Designing a minibinder for a UTRA domain

The surface this binder covers, on a UTRA domain-containing protein from Micrococcales, is built mostly from beta strands. It combines a largely nonpolar patch with several arginines and glutamates, and neighbouring loops and helices complete the site.

Target sequence: MVRRENWYFADDEPMQQGVTYIPSEVAEGTPLADSADMGKGSLYARFADRGYVIASIREEVSARMPGPDEARRLHIPDGIPVLEVLHTGIDTAGRPFEVTRFVMRADYNAVQYTMPINEEGAK

The 74-residue minibinder meets this surface mainly with its second and third helices.

Starting binder sequence: LKPSNVDLSGFSERERRVFHLGMEAVARLVEEGQLTSDMVDAFIIAFLDSARDQGREPTIEDFRALLFRQLPPQ

Predicted complex (target, then binder):
Amino acid sequence: MVRRENWYFADDEPMQQGVTYIPSEVAEGTPLADSADMGKGSLYARFADRGYVIASIREEVSARMPGPDEARRLHIPDGIPVLEVLHTGIDTAGRPFEVTRFVMRADYNAVQYTMPINEEGAK
Amino acid sequence: LKPSNVDLSGFSERERRVFHLGMEAVARLVEEGQLTSDMVDAFIIAFLDSARDQGREPTIEDFRALLFRQLPPQ
């Protein structure tokens, strides 16, 4: 099992940390996560090469207070919460194949999504 | 149940116990092909890392709840 860390900064201040948990067999001779796209774009291409074709992504978002070590690593002032995101890549057979955990300073980050209203099928 | 190949040297005794109980608790799902053992390992380590970051004691009950939320309904 390989932990691949990604850090996101604004003006040399840490804003979030991501950790992707990759089986050693999959990680062998393969990719760096791209930090600019949440580290997922090129990683999913490497998973697809191994037969894991992404079909959906599950994200569980929770708000909590940081632990002491998180507060130090992310330079979080007292009273500022974090968003923790458990991100799971799911293949075309409905099976999880990739897990990433993000911890985001809530004062520097927002979660944003757009949901189509008139989606009518596989397209 | 196969022994795990994950390096646990950086984990406490309680974290290691939760790891092994978690593997046992989901062994049927692995045997039925709904998860690979590598993905169970990934979820356990993610769970243990989160508990450590929060300063919380990990429990097998919380891990089981997390894992089953990641699967399609039976």
């Amino acid at each position: 099992m390989v932990r691949r860390e990604n850090w996101y900064f604004a003006d040399d201040e840490p804003m979030q940390q991501g950790v992707t948990y990759i089986p050693s067999e999959v990680a062998e001779g393969t990719p760096l996560a791209d930090s600019a796209d949440m580290g997922k774009g090129s990683l999913y291409a490497r998973f697809a090469d191994r037969g894991y074709v992404i079909a959906s992504i599950r994200e569980e978002v929770s708000a909590r207070m940081p632990g002491p070590d998180e507060a130090r690593r992310l330079h979080i002032p007292d009273g500022i919460p974090v968003l923790e995101v458990l991100h799971t890549g799911i293949d075309t057979a409905g099976r999880p194949f990739e897990v990433t955990r993000f911890v985001m300073r809530a004062d520097y980050n927002a979660v944003q999504y757009t949901m189509p209203i008139n989606e009518e099928g596989a397209k | 149940l196969k022994p795990s190949n994950v390096d646990l040297s950086g984990f406490s005794e309680r974290e290691r116990r939760v790891f092994h109980l978690g593997m046992e608790a989901v062994a049927r799902l692995v045997e039925e092909g709904q998860l690979t053992s590598d993905m169970v390992d990934a979820f356990i380590i993610a769970f243990l890392d989160s508990a450590r970051d929060q300063g919380r004691e990990p429990t097998i009950e919380d891990f089981r709840a997390l894992l089953f939320r990641q699967l399609p309904p039976q």

All structures and binding effects here are computed predictions, not laboratory measurements. Each trial mutates the parent sequence, meaning the best design so far. Mutated residues always belong to the binder, and the residues they contact belong to the target.

1. Asp53 forms salt bridges with target Arg73 and Arg101, Gln54 rests against Arg64, and Arg69 pairs with Glu60. Do Asp53 to Lys, Gln54 to Ala and Arg69 to Asn together give a stronger binder, a weaker binder or no change? Prediction: A much weaker binder. No reliable bound arrangement emerges. Losing three salt bridges and placing lysine near two arginines probably hurts, though no single mutation can be blamed.

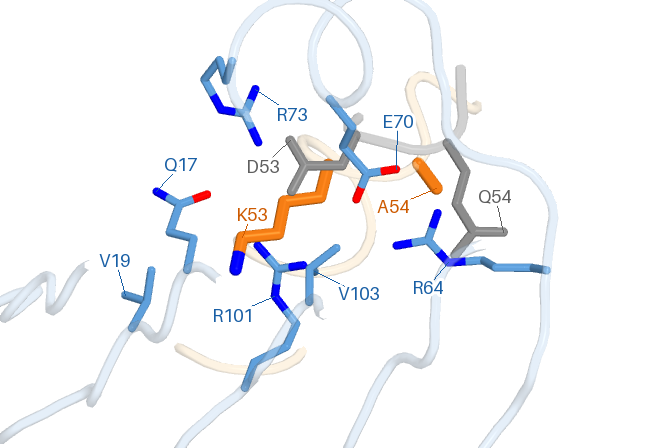
Asp53 to Lys and Gln54 to Ala, overlaid on the parent's pose near target Arg64, Arg73 and Arg101, with old side chains gray, new ones orange and target residues blue. Throughout, dashed lines are the polar contacts of just the one model drawn; the text follows the consensus of the predictions, so the two can differ.

2. Gln54 touches target Arg64, while Gln70 hydrogen bonds to Arg58, Glu60 and Thr88. Do Gln54 to Trp and Gln70 to His leave binding better or worse than in the parent sequence? Prediction: Worse. The variant cannot be placed with confidence. The rings may fit poorly where flexible glutamines sit, but their effects cannot be separated.

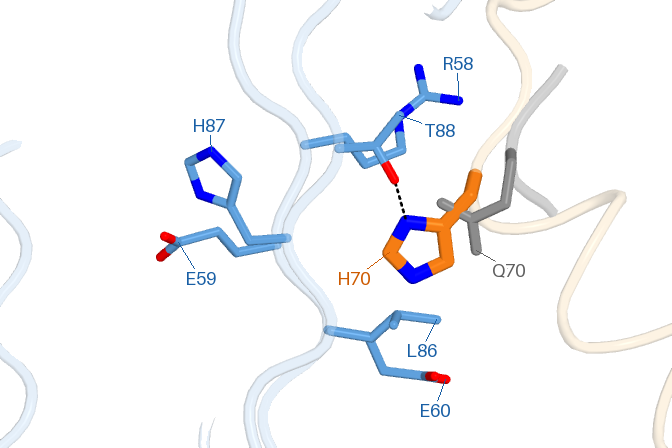
Gln70 to His, with target Arg58, Glu60 and Thr88.

3. Ala46, on the second helix, touches target Tyr21. Is Ala46 to Tyr better, worse or the same for binding? Prediction: Better. The ring keeps Tyr21 and reaches Leu86 and Arg101, while binder Asp49, Ser50 and Leu66 each lose a contact. Covering more of the strands may help in this particular sequence. Tyr46 joins the parent sequence.

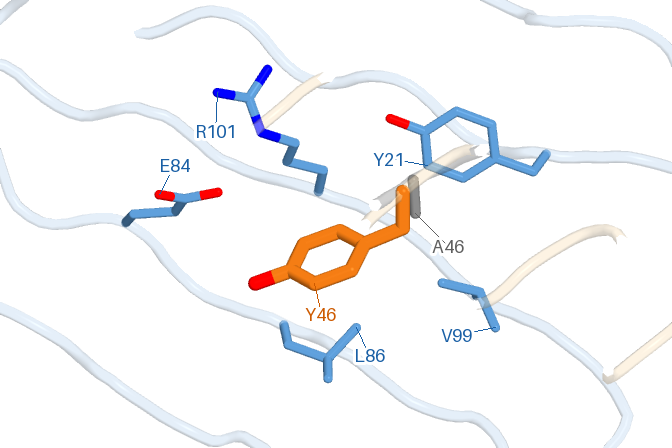
Ala46 to Tyr, with target Tyr21, Leu86 and Arg101.

4. Tyr46 now lies against target Tyr21, Leu86 and Arg101. Would Tyr46 to Gln be a gain or a loss for binding? Prediction: Neither one. Glutamine touches Tyr21, Leu86 and Val99, and binder Ser50 recovers its contact with Arg101, suggesting that an aromatic ring is not essential here. The parent keeps tyrosine.

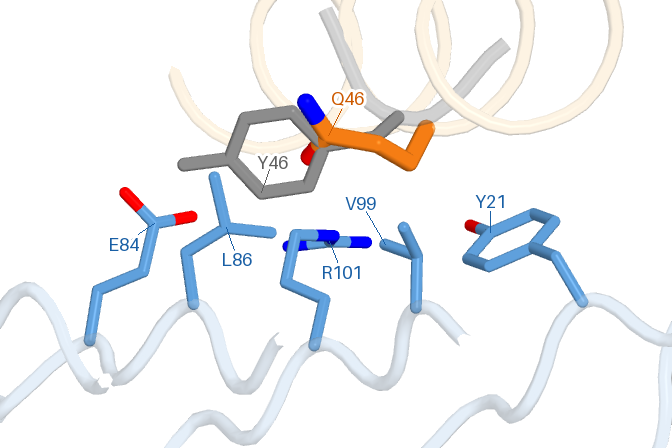
Tyr46 to Gln, with target Tyr21, Leu86 and Val99.

5. Ile45 touches target Met1 and Tyr21, Tyr46 spans Tyr21, Leu86 and Arg101, and Gln70 hydrogen bonds to Arg58. Do Ile45 to Val, Tyr46 to Ala and Gln70 to Asn strengthen binding, weaken it or leave it unchanged? Prediction: About unchanged. Val45 keeps both partners, Ala46 only Tyr21, and Asn70 only a backbone hydrogen bond to Arg58. Binder Asp49, Ser50 and Leu66 regain contacts, which may compensate. The parent stands.

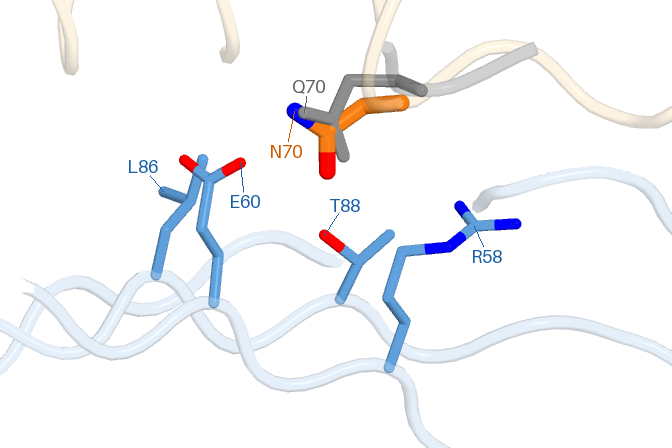
Gln70 to Asn, with target Arg58, Glu60 and Thr88.

6. Phe43, on the second helix, sits against target Leu86 and Val99. Does Phe43 to Glu leave binding better or worse? Prediction: Worse. Glutamate trades those contacts for a salt bridge with Arg58. The new pair probably cannot repay the lost nonpolar packing and the cost of drawing a charge away from water.

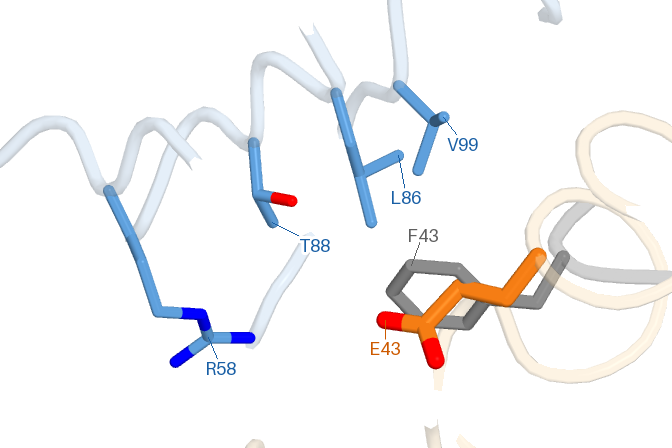
Phe43 to Glu, with target Arg58, Leu86 and Val99.

7. Ile45 rests on target Met1 and Tyr21. Is the Ile45 to Gln variant better than, worse than or the same as the parent sequence? Prediction: Worse. Glutamine touches the same residues, so the contacts alone do not explain the result. A polar amide may suit the methionine and aromatic ring less well than a branched hydrocarbon does.

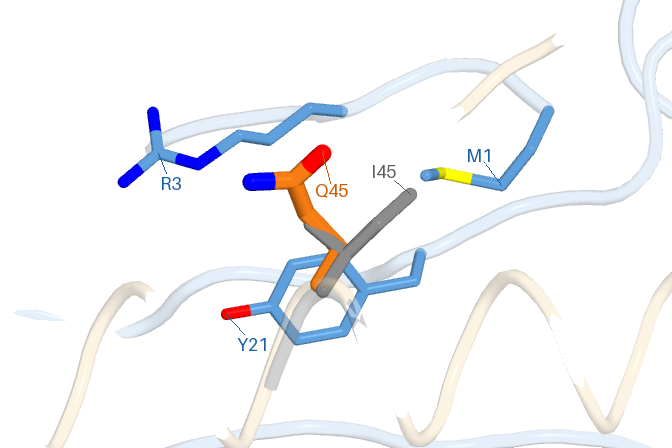
Ile45 to Gln, with target Met1, Arg3 and Tyr21.

8. Val6 grazes target Met1, Asp38 touches Pro23 near the similarly charged Glu25, and Ser50 hydrogen bonds to Glu84. Would Val6 to Ile, Asp38 to Asn and Ser50 to Tyr be a gain or a loss? Prediction: A large loss. There is no dependable model of the complex. Tyrosine may crowd the serine's site and break its hydrogen bond, but the trial does not isolate that mutation.

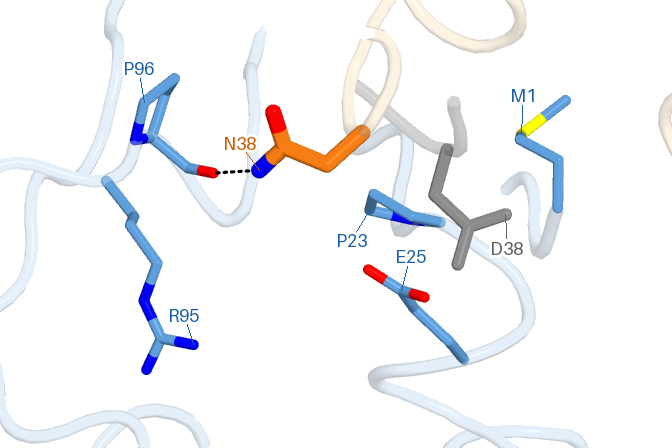
Asp38 to Asn, with target Pro23 and Glu25.

9. Leu66, on the third helix, only brushes target Glu60 and Leu86, and Leu71, in the following loop, has no steady partner. Do Leu66 to Met and Leu71 to Phe give a stronger binder, a weaker binder or no change? Prediction: A stronger binder. Met66 meets Leu86 and Phe71 lies against Pro96, while binder Tyr46 gains a hydrogen bond to Glu84 and a contact with Val99. Aromatic rings often pack well on proline, though either mutation could be responsible. Both are carried forward.

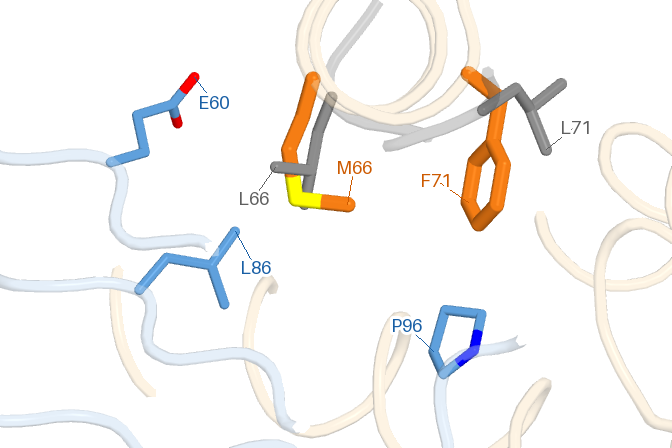
Leu66 to Met and Leu71 to Phe, with target Glu60, Leu86 and Pro96.

10. Met39 touches target Pro23, Phe97, Glu98 and Val99, Ala42 touches Val99, and Arg69 pairs with Glu60. Do Met39 to Leu, Ala42 to Trp and Arg69 to His leave binding better or worse? Prediction: Far worse. Leu39 keeps only Pro23 and Phe97, Trp42 lies against Met1 and Pro23, and His69 hydrogen bonds to Glu60. Reduced packing on Val99 and the lost salt bridge may both contribute.

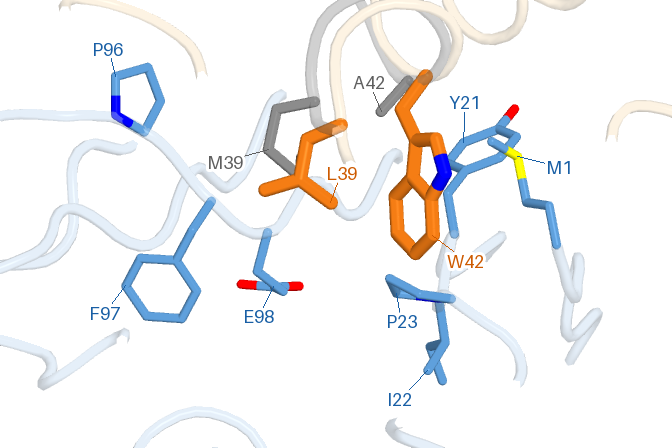
Met39 to Leu and Ala42 to Trp, with target Met1, Pro23 and Phe97.

11. Tyr46 contacts target Tyr21, Leu86, Val99 and Arg101 and hydrogen bonds to Glu84. Is Tyr46 to Ala better, worse or the same for binding? Prediction: About the same. Alanine retains only Tyr21. Despite its earlier advantage and broad reach, the ring seems dispensable in this parent, which the contacts do not explain. Tyr46 stays in place.

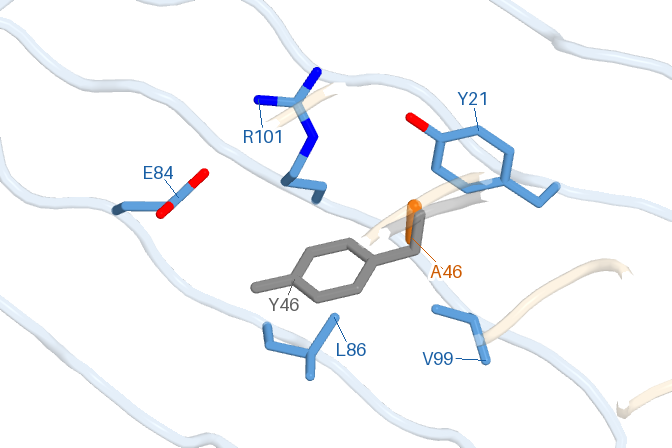
Tyr46 to Ala, with target Tyr21, Glu84 and Leu86.

12. Thr36, in the loop before the second helix, scarcely reaches target Arg95. Would Thr36 to Ile be a gain or a loss? Prediction: Neither one. Isoleucine settles against Tyr52, Arg95 and Phe97, while binder Tyr46 loses its contacts with Glu84 and Val99. Extra packing from this loop may be worth little, and the mutation is not kept.

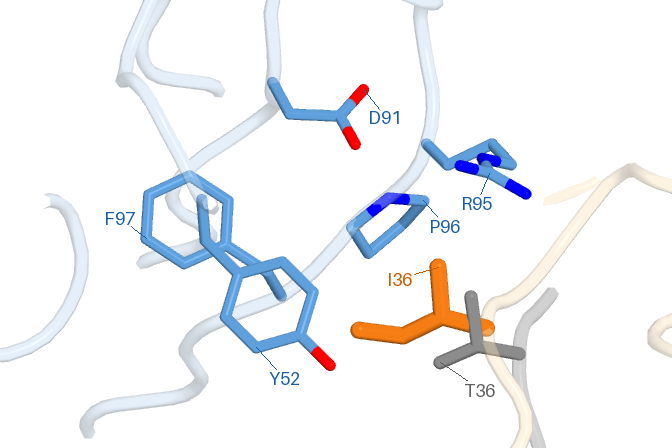
Thr36 to Ile, with target Tyr52, Arg95 and Phe97.

13. Tyr46 reaches across the strands as in trial 11, and Asp49 forms a salt bridge with target Arg3 and a hydrogen bond with Tyr21. Do Tyr46 to Ala and Asp49 to Glu strengthen binding, weaken it or leave it unchanged? Prediction: About unchanged. Ala46 touches only Tyr21, while Glu49 preserves both polar interactions, so either acid appears to serve. Neither mutation is adopted.

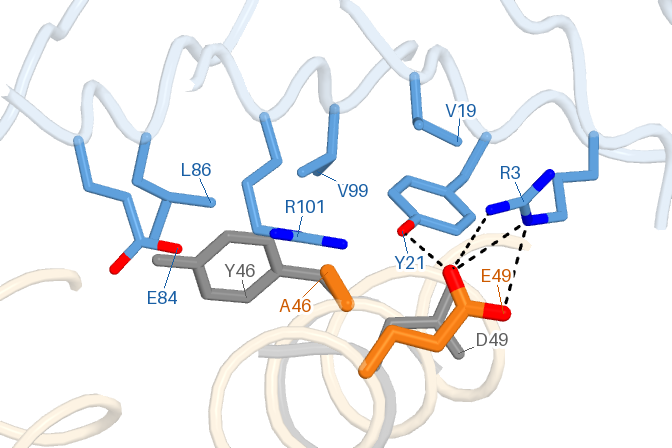
Asp49 to Glu and Tyr46 to Ala, with target Arg3, Tyr21 and Leu86.

14. Thr36 still makes only glancing contact with target Arg95. Does Thr36 to His leave binding better or worse? Prediction: Neither; binding looks about equal. Histidine touches Tyr52, Arg95 and Phe97 and hydrogen bonds to Asp91. Two quite different side chains add contacts here without benefit, suggesting a tolerant position. The parent keeps threonine.

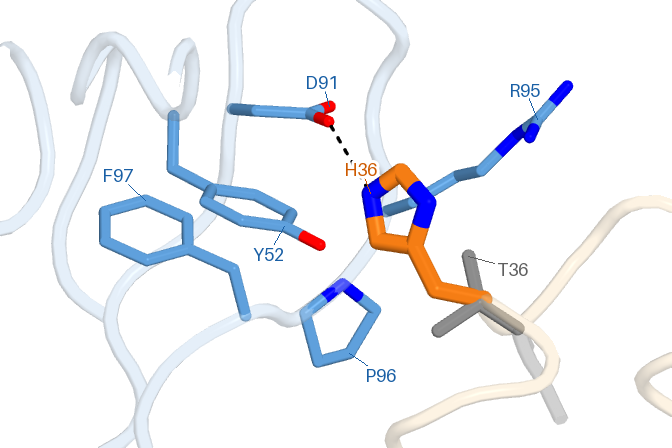
Thr36 to His, with target Tyr52, Asp91, Arg95 and Phe97.

15. Met39, on the second helix, lies along target Pro23, Phe97, Glu98 and Val99. Is Met39 to Phe better, worse or the same for binding? Prediction: Better. Phenylalanine keeps Phe97 and Val99 and exchanges the other partners for Thr88 and Pro96. A flat, rigid ring probably covers this largely nonpolar patch more snugly than flexible methionine. Phe39 enters the parent sequence.

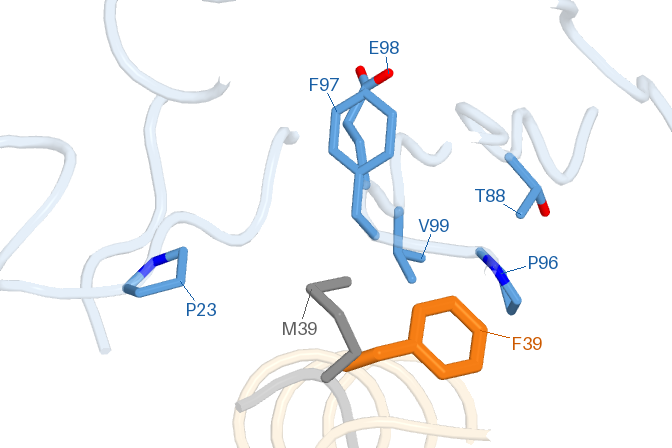
Met39 to Phe, with target Thr88, Pro96, Phe97 and Val99.

16. In the new parent, Ile45 touches target Met1 and Tyr21. Would Ile45 to Val be a gain or a loss? Prediction: Neither one. Valine keeps both contacts with one carbon fewer. Set beside the glutamine of trial 7, this suggests that nonpolar character matters more than exact size. The parent is unchanged.

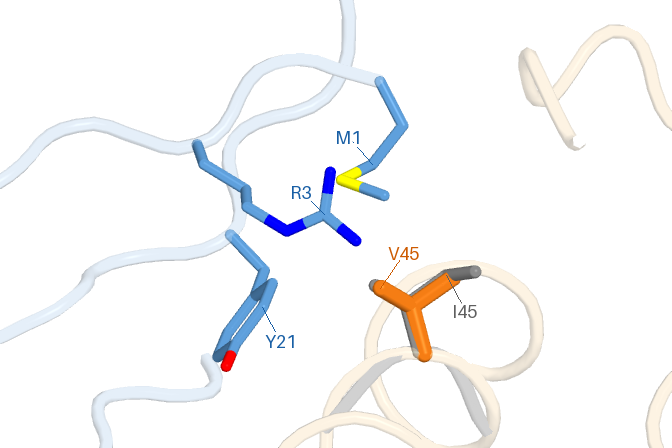
Ile45 to Val, with target Met1, Arg3 and Tyr21.

17. Ile45 touches target Met1 and Tyr21, Tyr46 contacts Tyr21, Glu84, Leu86, Val99 and Arg101, and Met66 now lacks a steady partner. Do Ile45 to Val, Tyr46 to Ala and Met66 to Leu give a stronger binder, a weaker binder or no change? Prediction: A stronger binder. Val45 keeps its partners, Ala46 touches Tyr21, and Leu66 skims Glu60 and Leu86. Binder Gln70 regains a backbone hydrogen bond to Arg58. The helices may seat better, but the contacts give no clear explanation, and the first two mutations each look neutral alone. All three are carried forward.

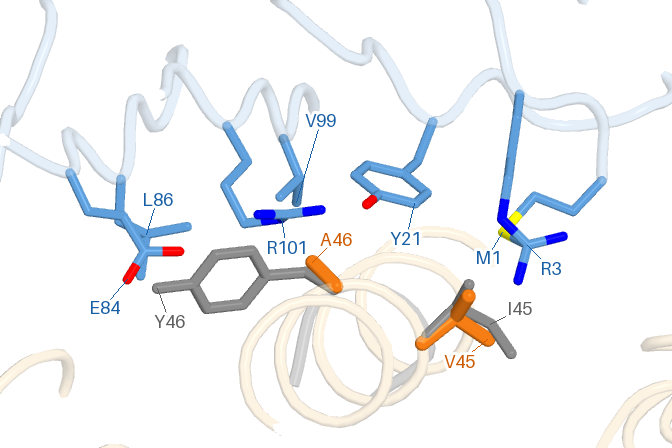
Tyr46 to Ala and Ile45 to Val, with target Met1, Tyr21 and Leu86.

18. Gln34 grazes target Pro96, Phe43 now only brushes Leu86 and Val99, and Asp53 pairs with Arg73 and Arg101. Do Gln34 to Trp, Phe43 to Met and Asp53 to Tyr leave binding better or worse? Prediction: Far worse. Trp34 and Met43 make only faint contact, and Tyr53 leans on target Glu70 and Arg101 without the salt bridges. Losing the acid is a likely cause, consistent with trial 1, although neither trial changes it alone.

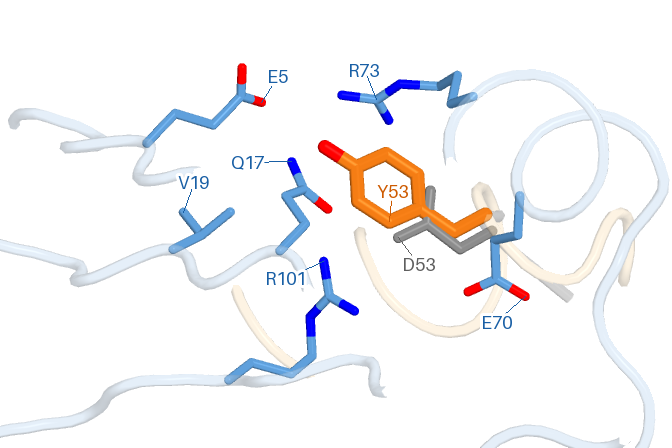
Asp53 to Tyr, with target Glu70, Arg73 and Arg101.

The best design overall comes from trial 17 and is predicted to bind far better than the start, with a confidently modelled interface. Its net mutations are Met39 to Phe, Ile45 to Val and Leu71 to Phe.

Final binder sequence: LKPSNVDLSGFSERERRVFHLGMEAVARLVEEGQLTSDFVDAFIVAFLDSARDQGREPTIEDFRALLFRQFPPQ

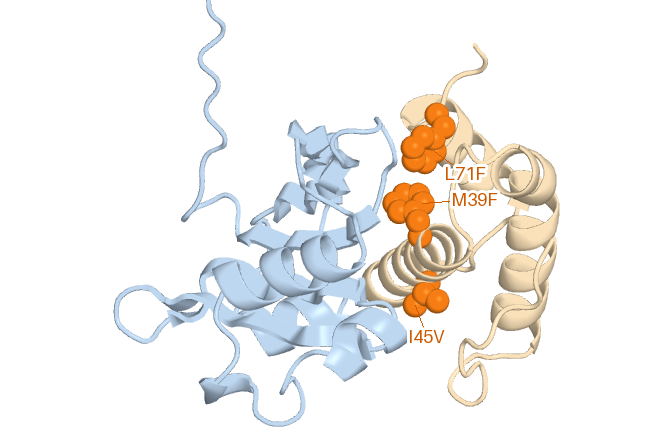
The final complex, with the target pale blue, the binder pale orange and side chains that differ from the start as orange spheres.

The predictions favor a binder that covers the target's nonpolar patch with nonpolar side chains. The clearest case is phenylalanine at binder position 39, against target Thr88, Pro96, Phe97 and Val99. Phenylalanine at 71 also meets Pro96, though it is never tested alone. Position 45 suits valine or isoleucine, while 46 accepts alanine, glutamine or tyrosine, depending on the surrounding sequence. Extra contacts from 36 bring no predicted gain.

Around that patch, the predictions favor keeping complementary polar partners: an acid at binder position 49 for target Arg3, Asp53 for Arg73 and Arg101, Ser50 for Glu84, Arg69 for Glu60, and Gln70's backbone hydrogen bond to Arg58. They disfavor glutamate at 43 and glutamine at 45. On the less direct evidence of combined mutations, they also argue against removing the charges at 53 and 69 or placing bulky rings at 42, 50, 54 and 70.